Scientist: The target is the NLP/P60 protein from Roseivivax marinus.

Target sequence: MSWTDAWIGLRWHDRARGPEAYDCLGLYLAVLRHRLDIDLPDPAVRRAHASRAVAALAPSFARVDAPLEGDALLFRERPGRLHVGYALTASDMLHVHHEGQGSCIDRYTSPRWSSRLEGIYRPHA

Starting nanobody, numbered sequentially along the chain: EVQLVESGGGLVQTGDSLRLSCAASGSISSRSAMAWFRQAPGKQRELVARVFTDGFANYADFAKVRFTISRDTAKQTVYLQMSSLRPEDTAVYYCAVLLPPVAYWGQGTQVTVSS

The predicted pose of the binder on its target:
């Protein structure tokens, strides 16, 4: 997984957009831009305002049933709180979580993540 | 523009310790992490450990107990202290400087652990 090596172990900070720290959306947008050359609008909102980010970004995505690299994996954490990961494979994502030890590759099909999956969204260029 | 030079590898026996060093020449961002990866013959390169400028470090599971990464930011140098070495630790060890999306790699230093 050579290209992901530069993206592992990055820190979480709310609204951070890199290069040494990101929030979950910031990491997704940065990886998407670098890997797939897709630039999406950045709503630049805090984690507490996730619904504003969803509303601003919804026109840029189509819901899909199975992931391909670059799809957004959207998770419900608790009321009003959402999390997003960058799909790598059918089972793995690259993401950074505020309670974690930095950005990492996780199996989103594991019970921890799959039970909270709201949907899989494919970006339009 | 960034060159990384590893040193400290060699042939050792099971149970021995080694300390690897890697110095970066040229200018690296003060926000870069430094890391060690390894590659055994016929295997994919894998992370051993990564350290940020403030000393926070991530380790692979196999390294958590036996290896310690550290850095001297002023010297742009990263170290890997390896202890209780085993034959399965035999690999080329690579130094890296990481700042997404960019990774710089050293030439590697061979570590061989005989039984």
């Amino acid at each position: 997984m050579s290209w992901t090596d530069a993206w592992i172990g990055l820190r979480w900070h709310d609204r951070a957009r890199g290069p040494e720290a990101y929030d979950c959306l910031g990491l997704y947008l940065a990886v998407l831009r670098h890997r797939l050359d897709i630039d999406l609008p950045d709503p630049a909102v805090r984690r507490a305002h996730a619904s504003r980010a969803v509303a601003a970004l919804a026109p840029s995505f189509a819901r899909v049933d199975a992931p391909l690299e670059g799809d957004a994996l959207l998770f419900r954490e608790r009321p009003g709180r959402l999390h997003v990961g960058y799909a790598l494979t059918a089972s793995d994502m690259l993401h950074v979580h505020h309670e974690g030890q930095g950005s990492c590759i996780d199996r989103y099909t594991s019970p921890r993540w799959s039970s909270r999956l709201e949907g899989i969204y494919r970006p339009h260029a | 523009e960034v060159q990384l030079v590893e040193s400290g590898g060699g042939l050792v026996q099971t149970g021995d310790s080694l300390r690897l060093s890697c110095a970066a020449s040229g200018s690296i961002s003060s926000r870069s992490a430094m890391a060690w990866f390894r590659q055994a013959p016929g295997k994919q390169r894998e992370l051993v450990a990564r350290v940020f400028t403030d000393g926070f470090a991530n380790y692979a599971d196999f390294a958590k107990v036996r290896f310690t990464i550290s850095r001297d930011t002023a010297k742009q140098t990263v170290y890997l202290q390896m202890s209780s070495l085993r034959p399965e630790d035999t690999a080329v060890y690579y130094c890296a400087v990481l700042l997404p999306p960019v990774a710089y790699w050293g030439q590697g230093t061979q570590v061989t652990v005989s039984s």

Colleague: All the structures here are computed, and each verdict on binding rests on a prediction of the interface, not on a measurement.

Scientist: The first step is L99M, in the nanobody's CDR3. Leu99 rests against Pro19, in a loop of the target. What happens with methionine?

Colleague: The variant is predicted to bind more weakly, so the starting sequence remains the working design. No reliable placement on the target emerges for it. Both side chains are hydrophobic, but compact, branched leucine may fit a proline ring better than a longer, more flexible chain.

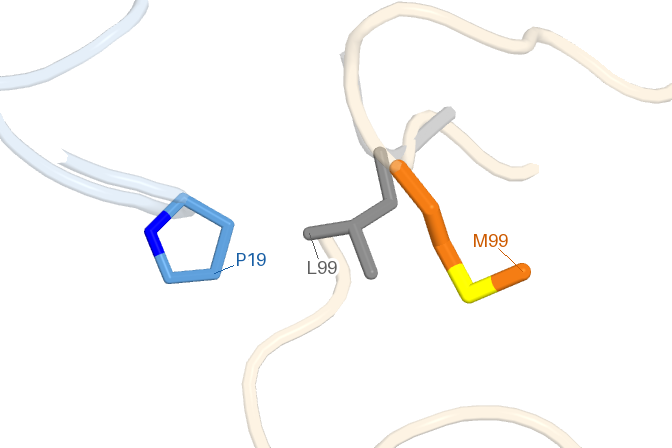
L99M is shown beside the target's Pro19, with the old side chain gray, the new one orange and target residues blue. These views use one predicted model apiece and draw its polar contacts as dashes; the discussion ignores those that don't recur across predictions.

Scientist: In CDR2, Phe52 lies against the target's Leu10. What about F52R?

Colleague: That change is predicted to be damaging and is dropped. The binding geometry becomes uncertain. Arginine would bring a positive charge close to the target's hydrophobic Leu10 and positive Arg11, and probably suits neither.

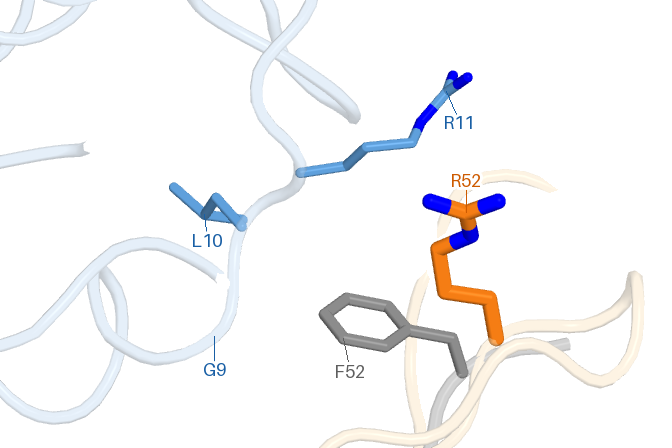
F52R is shown with the target's Gly9, Leu10 and Arg11.

Scientist: Next door, the binder's Thr53 has no lasting contact with the target. How does T53S fare?

Colleague: It is predicted to bind more tightly and becomes the working design. Ser53 just reaches the target's Glu20, and the binder's Arg50 gains a hydrogen bond to the backbone of the target's Ala6. Serine keeps the hydroxyl but lacks threonine's methyl group, which may let CDR2 settle more comfortably against the surface.

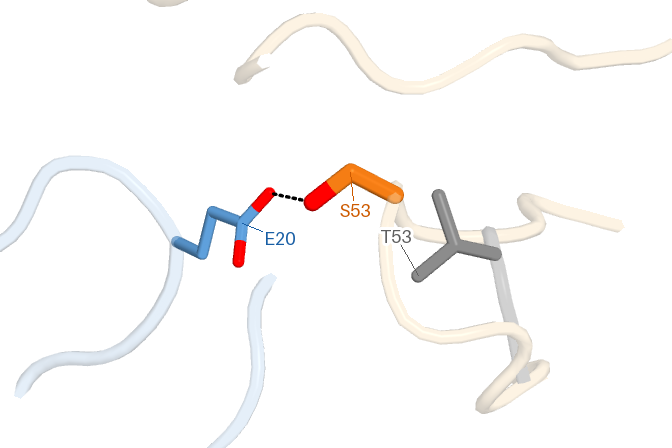
T53S is shown with the target's Glu20.

Scientist: In this working design, Arg31 of CDR1 leans on the target's Pro19. What does R31L do?

Colleague: Leucine is predicted to be damaging, so arginine stays. Leu31 still meets Pro19, and the backbone of the binder's Ser53 gains a hydrogen bond to the target's Glu20, so the contacts do not explain the loss. Arg31 forms a salt bridge with Glu20 in the starting design, however, and a positive charge near that acid may help even without a steady bridge.

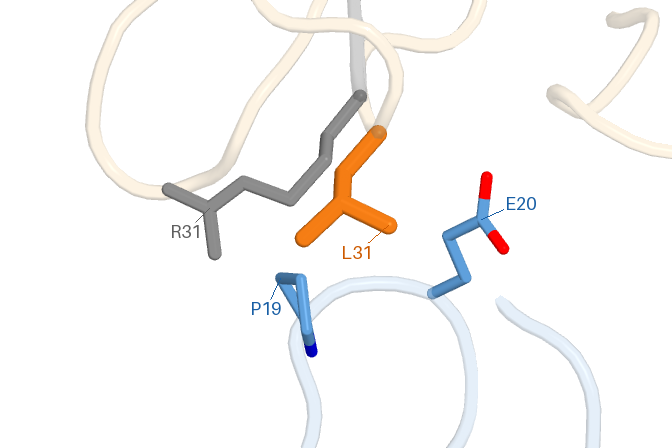
R31L is shown with the target's Pro19 and Glu20.

Scientist: Asp54 in CDR2 forms a salt bridge with the target's Arg11. Suppose the charge is reversed with D54K.

Colleague: The prediction is for much weaker binding, and the change is discarded. The nanobody no longer finds a dependable position. Lysine would replace an attraction to Arg11 with a repulsion, which is the likely cause.

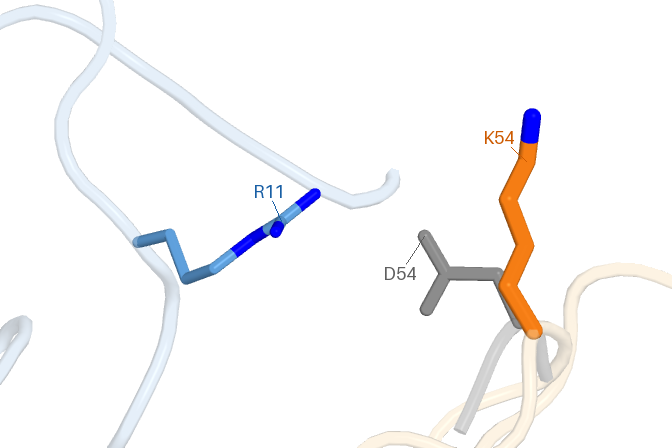
D54K is shown with the target's Arg11.

Scientist: Pro100 in CDR3 nestles against the target's Ala6, Trp7 and Leu10. What comes of P100Y?

Colleague: It is predicted to be severely damaging, so proline is retained. No trustworthy complex emerges. Proline offers a small nonpolar ring to this patch while restraining its own backbone. Tyrosine is probably too large for the space, and it also gives up that restraint.

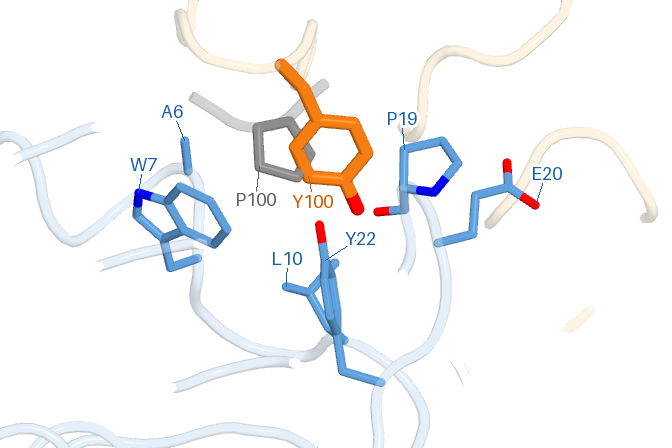
P100Y is overlaid on the earlier design's pose, with target residues including Ala6, Trp7 and Leu10.

Scientist: Leu98, also in CDR3, only grazes the target's Asp5 and Ala6. And L98D?

Colleague: That variant is predicted to bind far more weakly and is set aside. Its position on the target is unresolved. An aspartate here could be repelled by Asp5, and losing leucine may remove hydrophobic support for the loop. A light contact does not necessarily mark a free position.

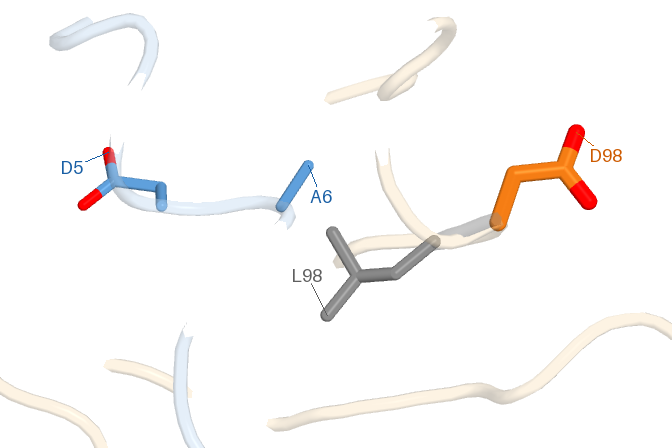
L98D is overlaid on the earlier design's pose, with the target's Asp5 and Ala6.

Scientist: The binder's Phe52 now lies against the target's Leu10, Arg11 and Glu20. How about the larger ring of F52W?

Colleague: Weaker binding is predicted, and phenylalanine stays. Trp52 touches the same target residues, but contacts shift around it. The binder's Arg31 gains a salt bridge with Glu20, and its Arg50 gains a hydrogen bond to the backbone of the target's Gly9. However, Arg50 loses its bond to Ala6 and its contact with Leu10, while the framework's Arg45 loses a salt bridge with the target's Asp5. The extra bulk seems to nudge the nanobody into a less favorable fit.

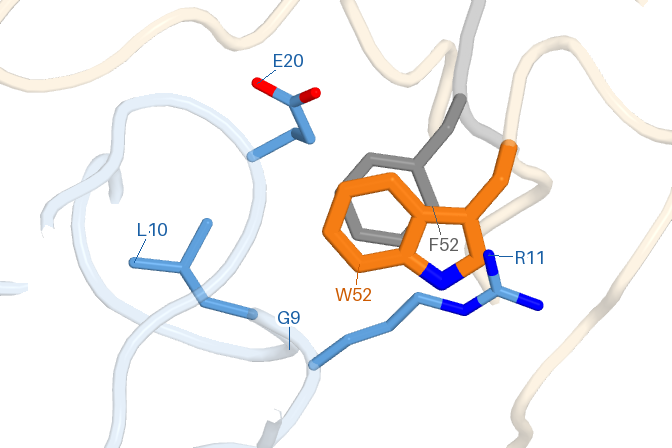
F52W is shown with the target's Gly9, Leu10, Arg11 and Glu20.

Scientist: D54F swaps the binder's aspartate, paired with the target's Arg11, for an aromatic ring. Where does that lead?

Colleague: It is predicted to be highly damaging and is not kept. The complex cannot be modelled with confidence. Aromatic rings can stack against arginine, but here that possibility apparently does not make up for the salt bridge.

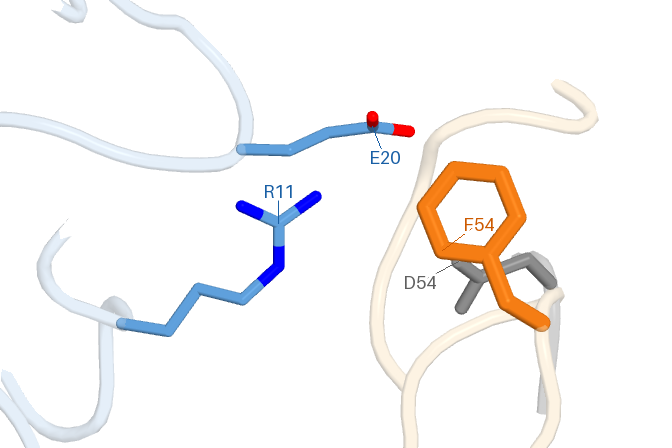
D54F is shown with the target's Arg11 and Glu20.

Scientist: Val102 in CDR3 makes only glancing contact with the target's Ala6. What is the outlook for V102P?

Colleague: Binding is predicted to be much weaker, so valine remains. There is no clear docking arrangement, and so light a contact hardly explains the loss. Another proline straight after the binder's Pro100 and Pro101 would restrict the backbone and remove an amide hydrogen, possibly bending the loop away from its binding shape.

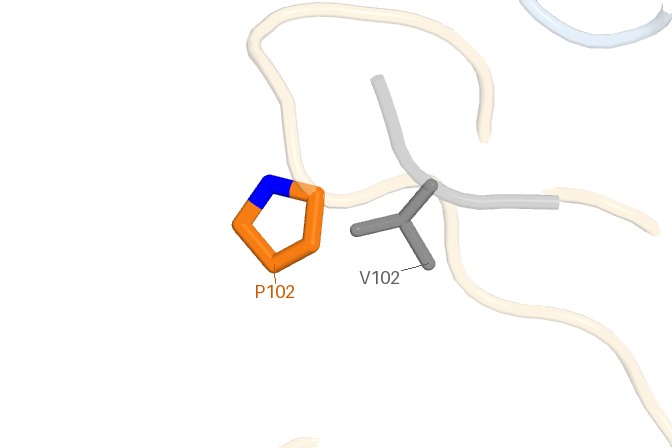
V102P is shown, with no target residue close enough to be drawn.

Scientist: D54T puts a small polar residue where the binder's Asp54 bridges to the target's Arg11. What is the verdict?

Colleague: Threonine is predicted to be very damaging, and the working design is unchanged. This variant has no reliable placement either. Threonine is near aspartate in size and can form hydrogen bonds, so the result suggests that the negative charge itself matters.

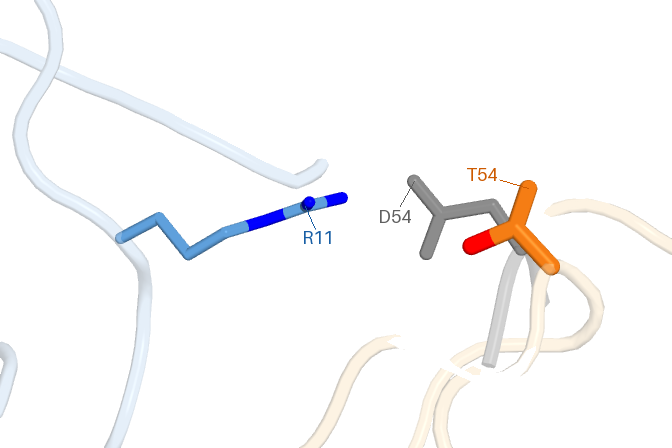
D54T is overlaid on the earlier design's pose, with the target's Arg11.

Scientist: The binder's Ser53 brushes the target's Glu20. What if S53G removes the side chain altogether?

Colleague: The glycine variant is predicted to bind more weakly, so serine is kept. Gly53 has no steady contact with the target, and the binder's Arg50 comes away from the target's Leu10. Glycine lacks the hydroxyl and may loosen CDR2. Together with the threonine comparison, this points to a preference for a small, unbranched polar side chain.

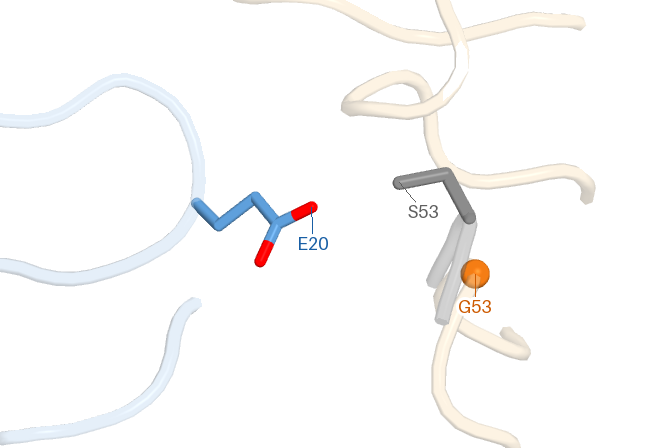
S53G is shown with the target's Glu20.

Scientist: Back in CDR1, Arg31 sits against the target's Pro19. How does R31V do?

Colleague: A large loss of binding is predicted, and the change goes no further. No convincing arrangement with the target appears. Like leucine, valine gives up the charge near the target's Glu20. Being shorter, it may also struggle to reach Pro19, which could account for the greater damage.

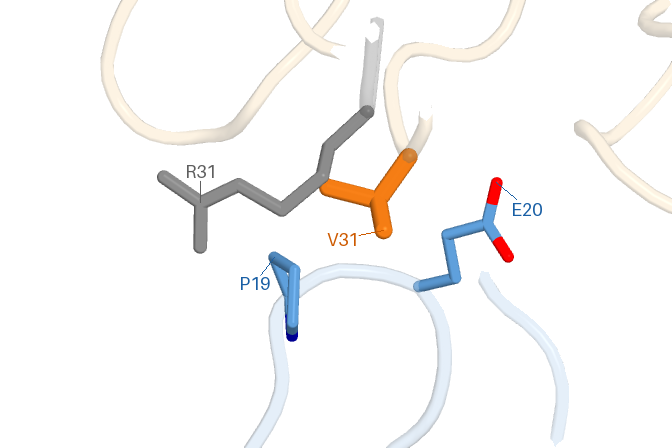
R31V is shown with the target's Pro19 and Glu20.

Scientist: Ser29, also in CDR1, makes no steady contact with the target. What follows from S29D?

Colleague: The change is predicted to be advantageous, and it joins T53S in the working design. Asp29 makes no steady contact either, so the contacts leave the gain unexplained. An effect on the shape of CDR1 or on longer-range electrostatics is possible, but that is conjecture.

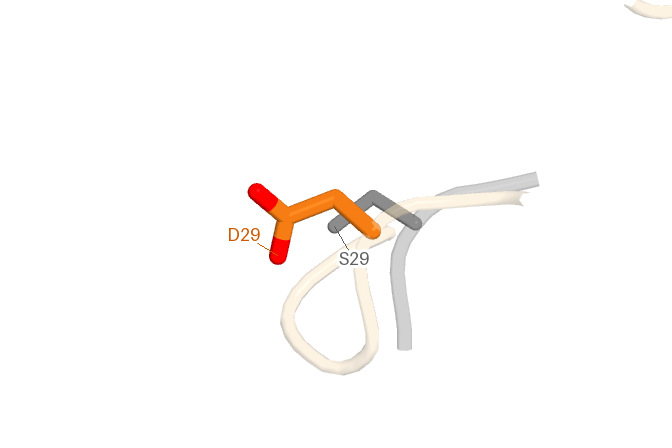
S29D is shown, with no target residue near enough to be drawn.

Scientist: With Asp29 in place, the binder's Phe52 still meets the target's Leu10, Arg11 and Glu20. What does F52L give?

Colleague: It is predicted to bind more weakly and is not adopted. Leu52 loses the Leu10 contact and only skims Arg11 and Glu20. The binder's Asn58 gains a hydrogen bond to the backbone of the target's Gln101 but loses one to the backbone of Gly9. Leucine may give up the ring's contacts without allowing enough compensation nearby.

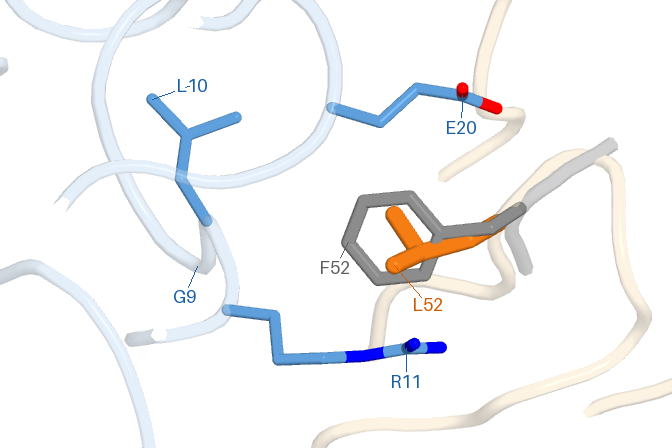
F52L is shown with the target's Gly9, Leu10, Arg11 and Glu20.

Scientist: Pro101 of CDR3 fits against the target's Trp7 and His34, both in helices. How is P101Y received?

Colleague: It is predicted to be strongly damaging, so proline stays. The prediction does not settle on a credible complex. Proline rings sit well against aromatic side chains, and tyrosine probably crowds this spot while making the loop less rigid, much as at position 100.

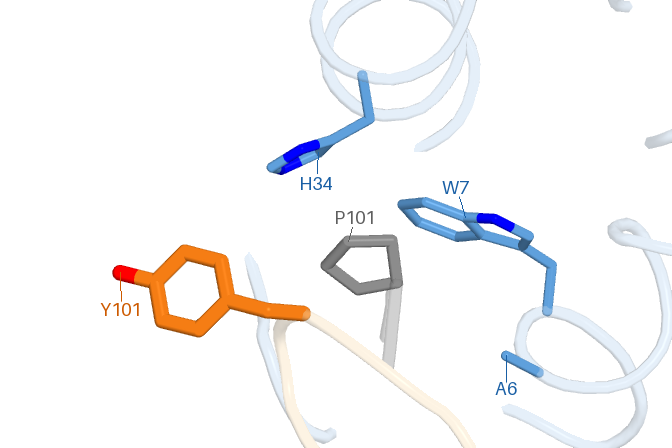
P101Y is overlaid on the earlier design's pose, with the target's Ala6, Trp7 and His34.

Scientist: R31L comes up again, now alongside Asp29, with the binder's Arg31 still on the target's Pro19. How does it compare?

Colleague: Once more it is predicted to bind more weakly, and arginine is retained. Leu31 preserves the Pro19 contact. Seeing this in both backgrounds supports the inference that arginine supplies something beyond nonpolar contact, most plausibly its charge.

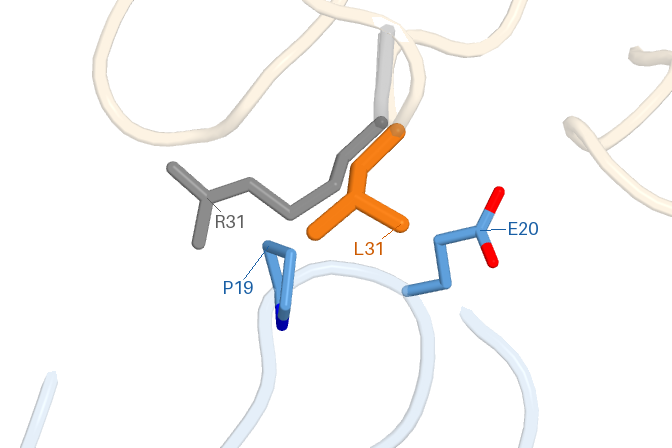
R31L is shown in the Asp29 background with the target's Pro19 and Glu20.

Scientist: What about D54W, with tryptophan replacing the binder's salt-bridge partner for the target's Arg11?

Colleague: Far weaker binding is predicted, and aspartate remains. The nanobody's placement is again uncertain. Lysine, phenylalanine, threonine and tryptophan differ widely in size and chemistry, but none carries a negative charge, which is the simplest explanation for all these losses.

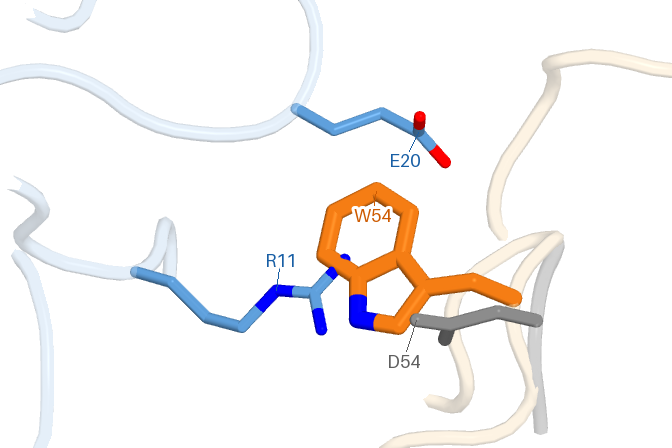
D54W is overlaid on the earlier design's pose, with the target's Arg11 and Glu20.

Scientist: F52S puts a small polar side chain where the binder's Phe52 contacts the target's Leu10, Arg11 and Glu20. What happens?

Colleague: This change is predicted to be advantageous and enters the working design. Ser52 only lightly touches Arg11 and Glu20, but the binder's Asn58 now rests against the target's Gly9 and hydrogen-bonds to the backbone of Gln101. The leucine variant also gains that Gln101 bond, so the bond alone is not the explanation. Serine may be small enough to let the surrounding residues close in, whereas leucine, arginine and tryptophan neither free that space nor reproduce phenylalanine's fit.

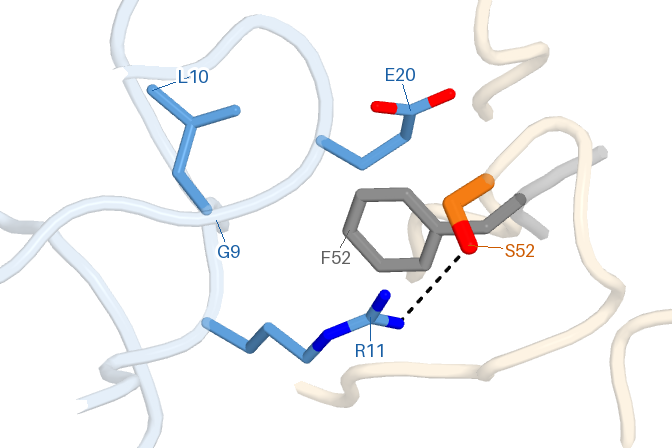
F52S is shown with the target's Gly9, Leu10, Arg11 and Glu20.

Scientist: Which design comes out best overall?

Colleague: The one carrying S29D, F52S and T53S. It is predicted to bind much more tightly than the starting nanobody, and its interface is modelled with confidence.

Final sequence: EVQLVESGGGLVQTGDSLRLSCAASGSIDSRSAMAWFRQAPGKQRELVARVSSDGFANYADFAKVRFTISRDTAKQTVYLQMSSLRPEDTAVYYCAVLLPPVAYWGQGTQVTVSS

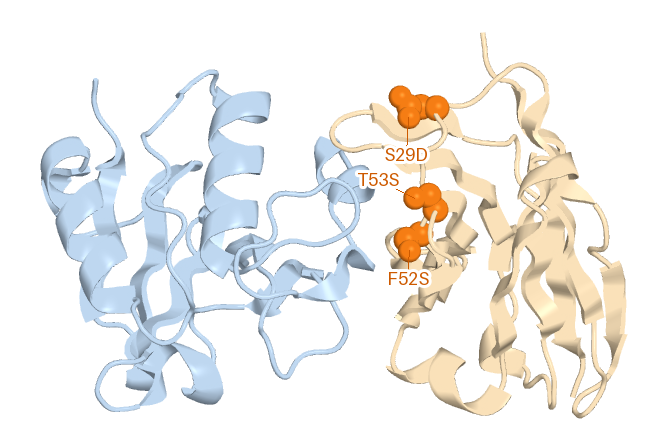
The whole final complex is shown with the target pale blue, the binder pale orange and the side chains that differ from the start as orange spheres.

Scientist: So what does this target want from a binder?

Colleague: The predictions favor a negative charge facing the target's Arg11, supplied by Asp54, with the binder's Phe56 lying alongside. In CDR3 they favor compact nonpolar residues: Leu99 on the target's Pro19, Pro100 on Trp7 and Leu10, and Pro101 on Trp7 and His34. Arginine is preferred at binder position 31, by the target's Pro19 and Glu20. Serine is favored at 52 and at 53, where it ends up hydrogen-bonded to Glu20. Aspartate is favored at 29, for no evident reason.

Other contacts in the final model go untested by any change. The binder's Arg50 bonds to the target's backbone at Ala6 and Ile8, and its Asn58 and Lys64 engage Gln101. From the framework, Phe37 and Trp105 meet the target's Asp5, Arg45 meets Met1, and Leu47 meets Ile8.

On the binder, the predictions argue against removing the charge at 54 or 31, putting tyrosine in place of either CDR3 proline, or introducing aspartate at 98, methionine at 99, proline at 102 or glycine at 53. At 52, they disfavor arginine, leucine and tryptophan, and prefer a small side chain that appears to leave its neighbors room to reach the target.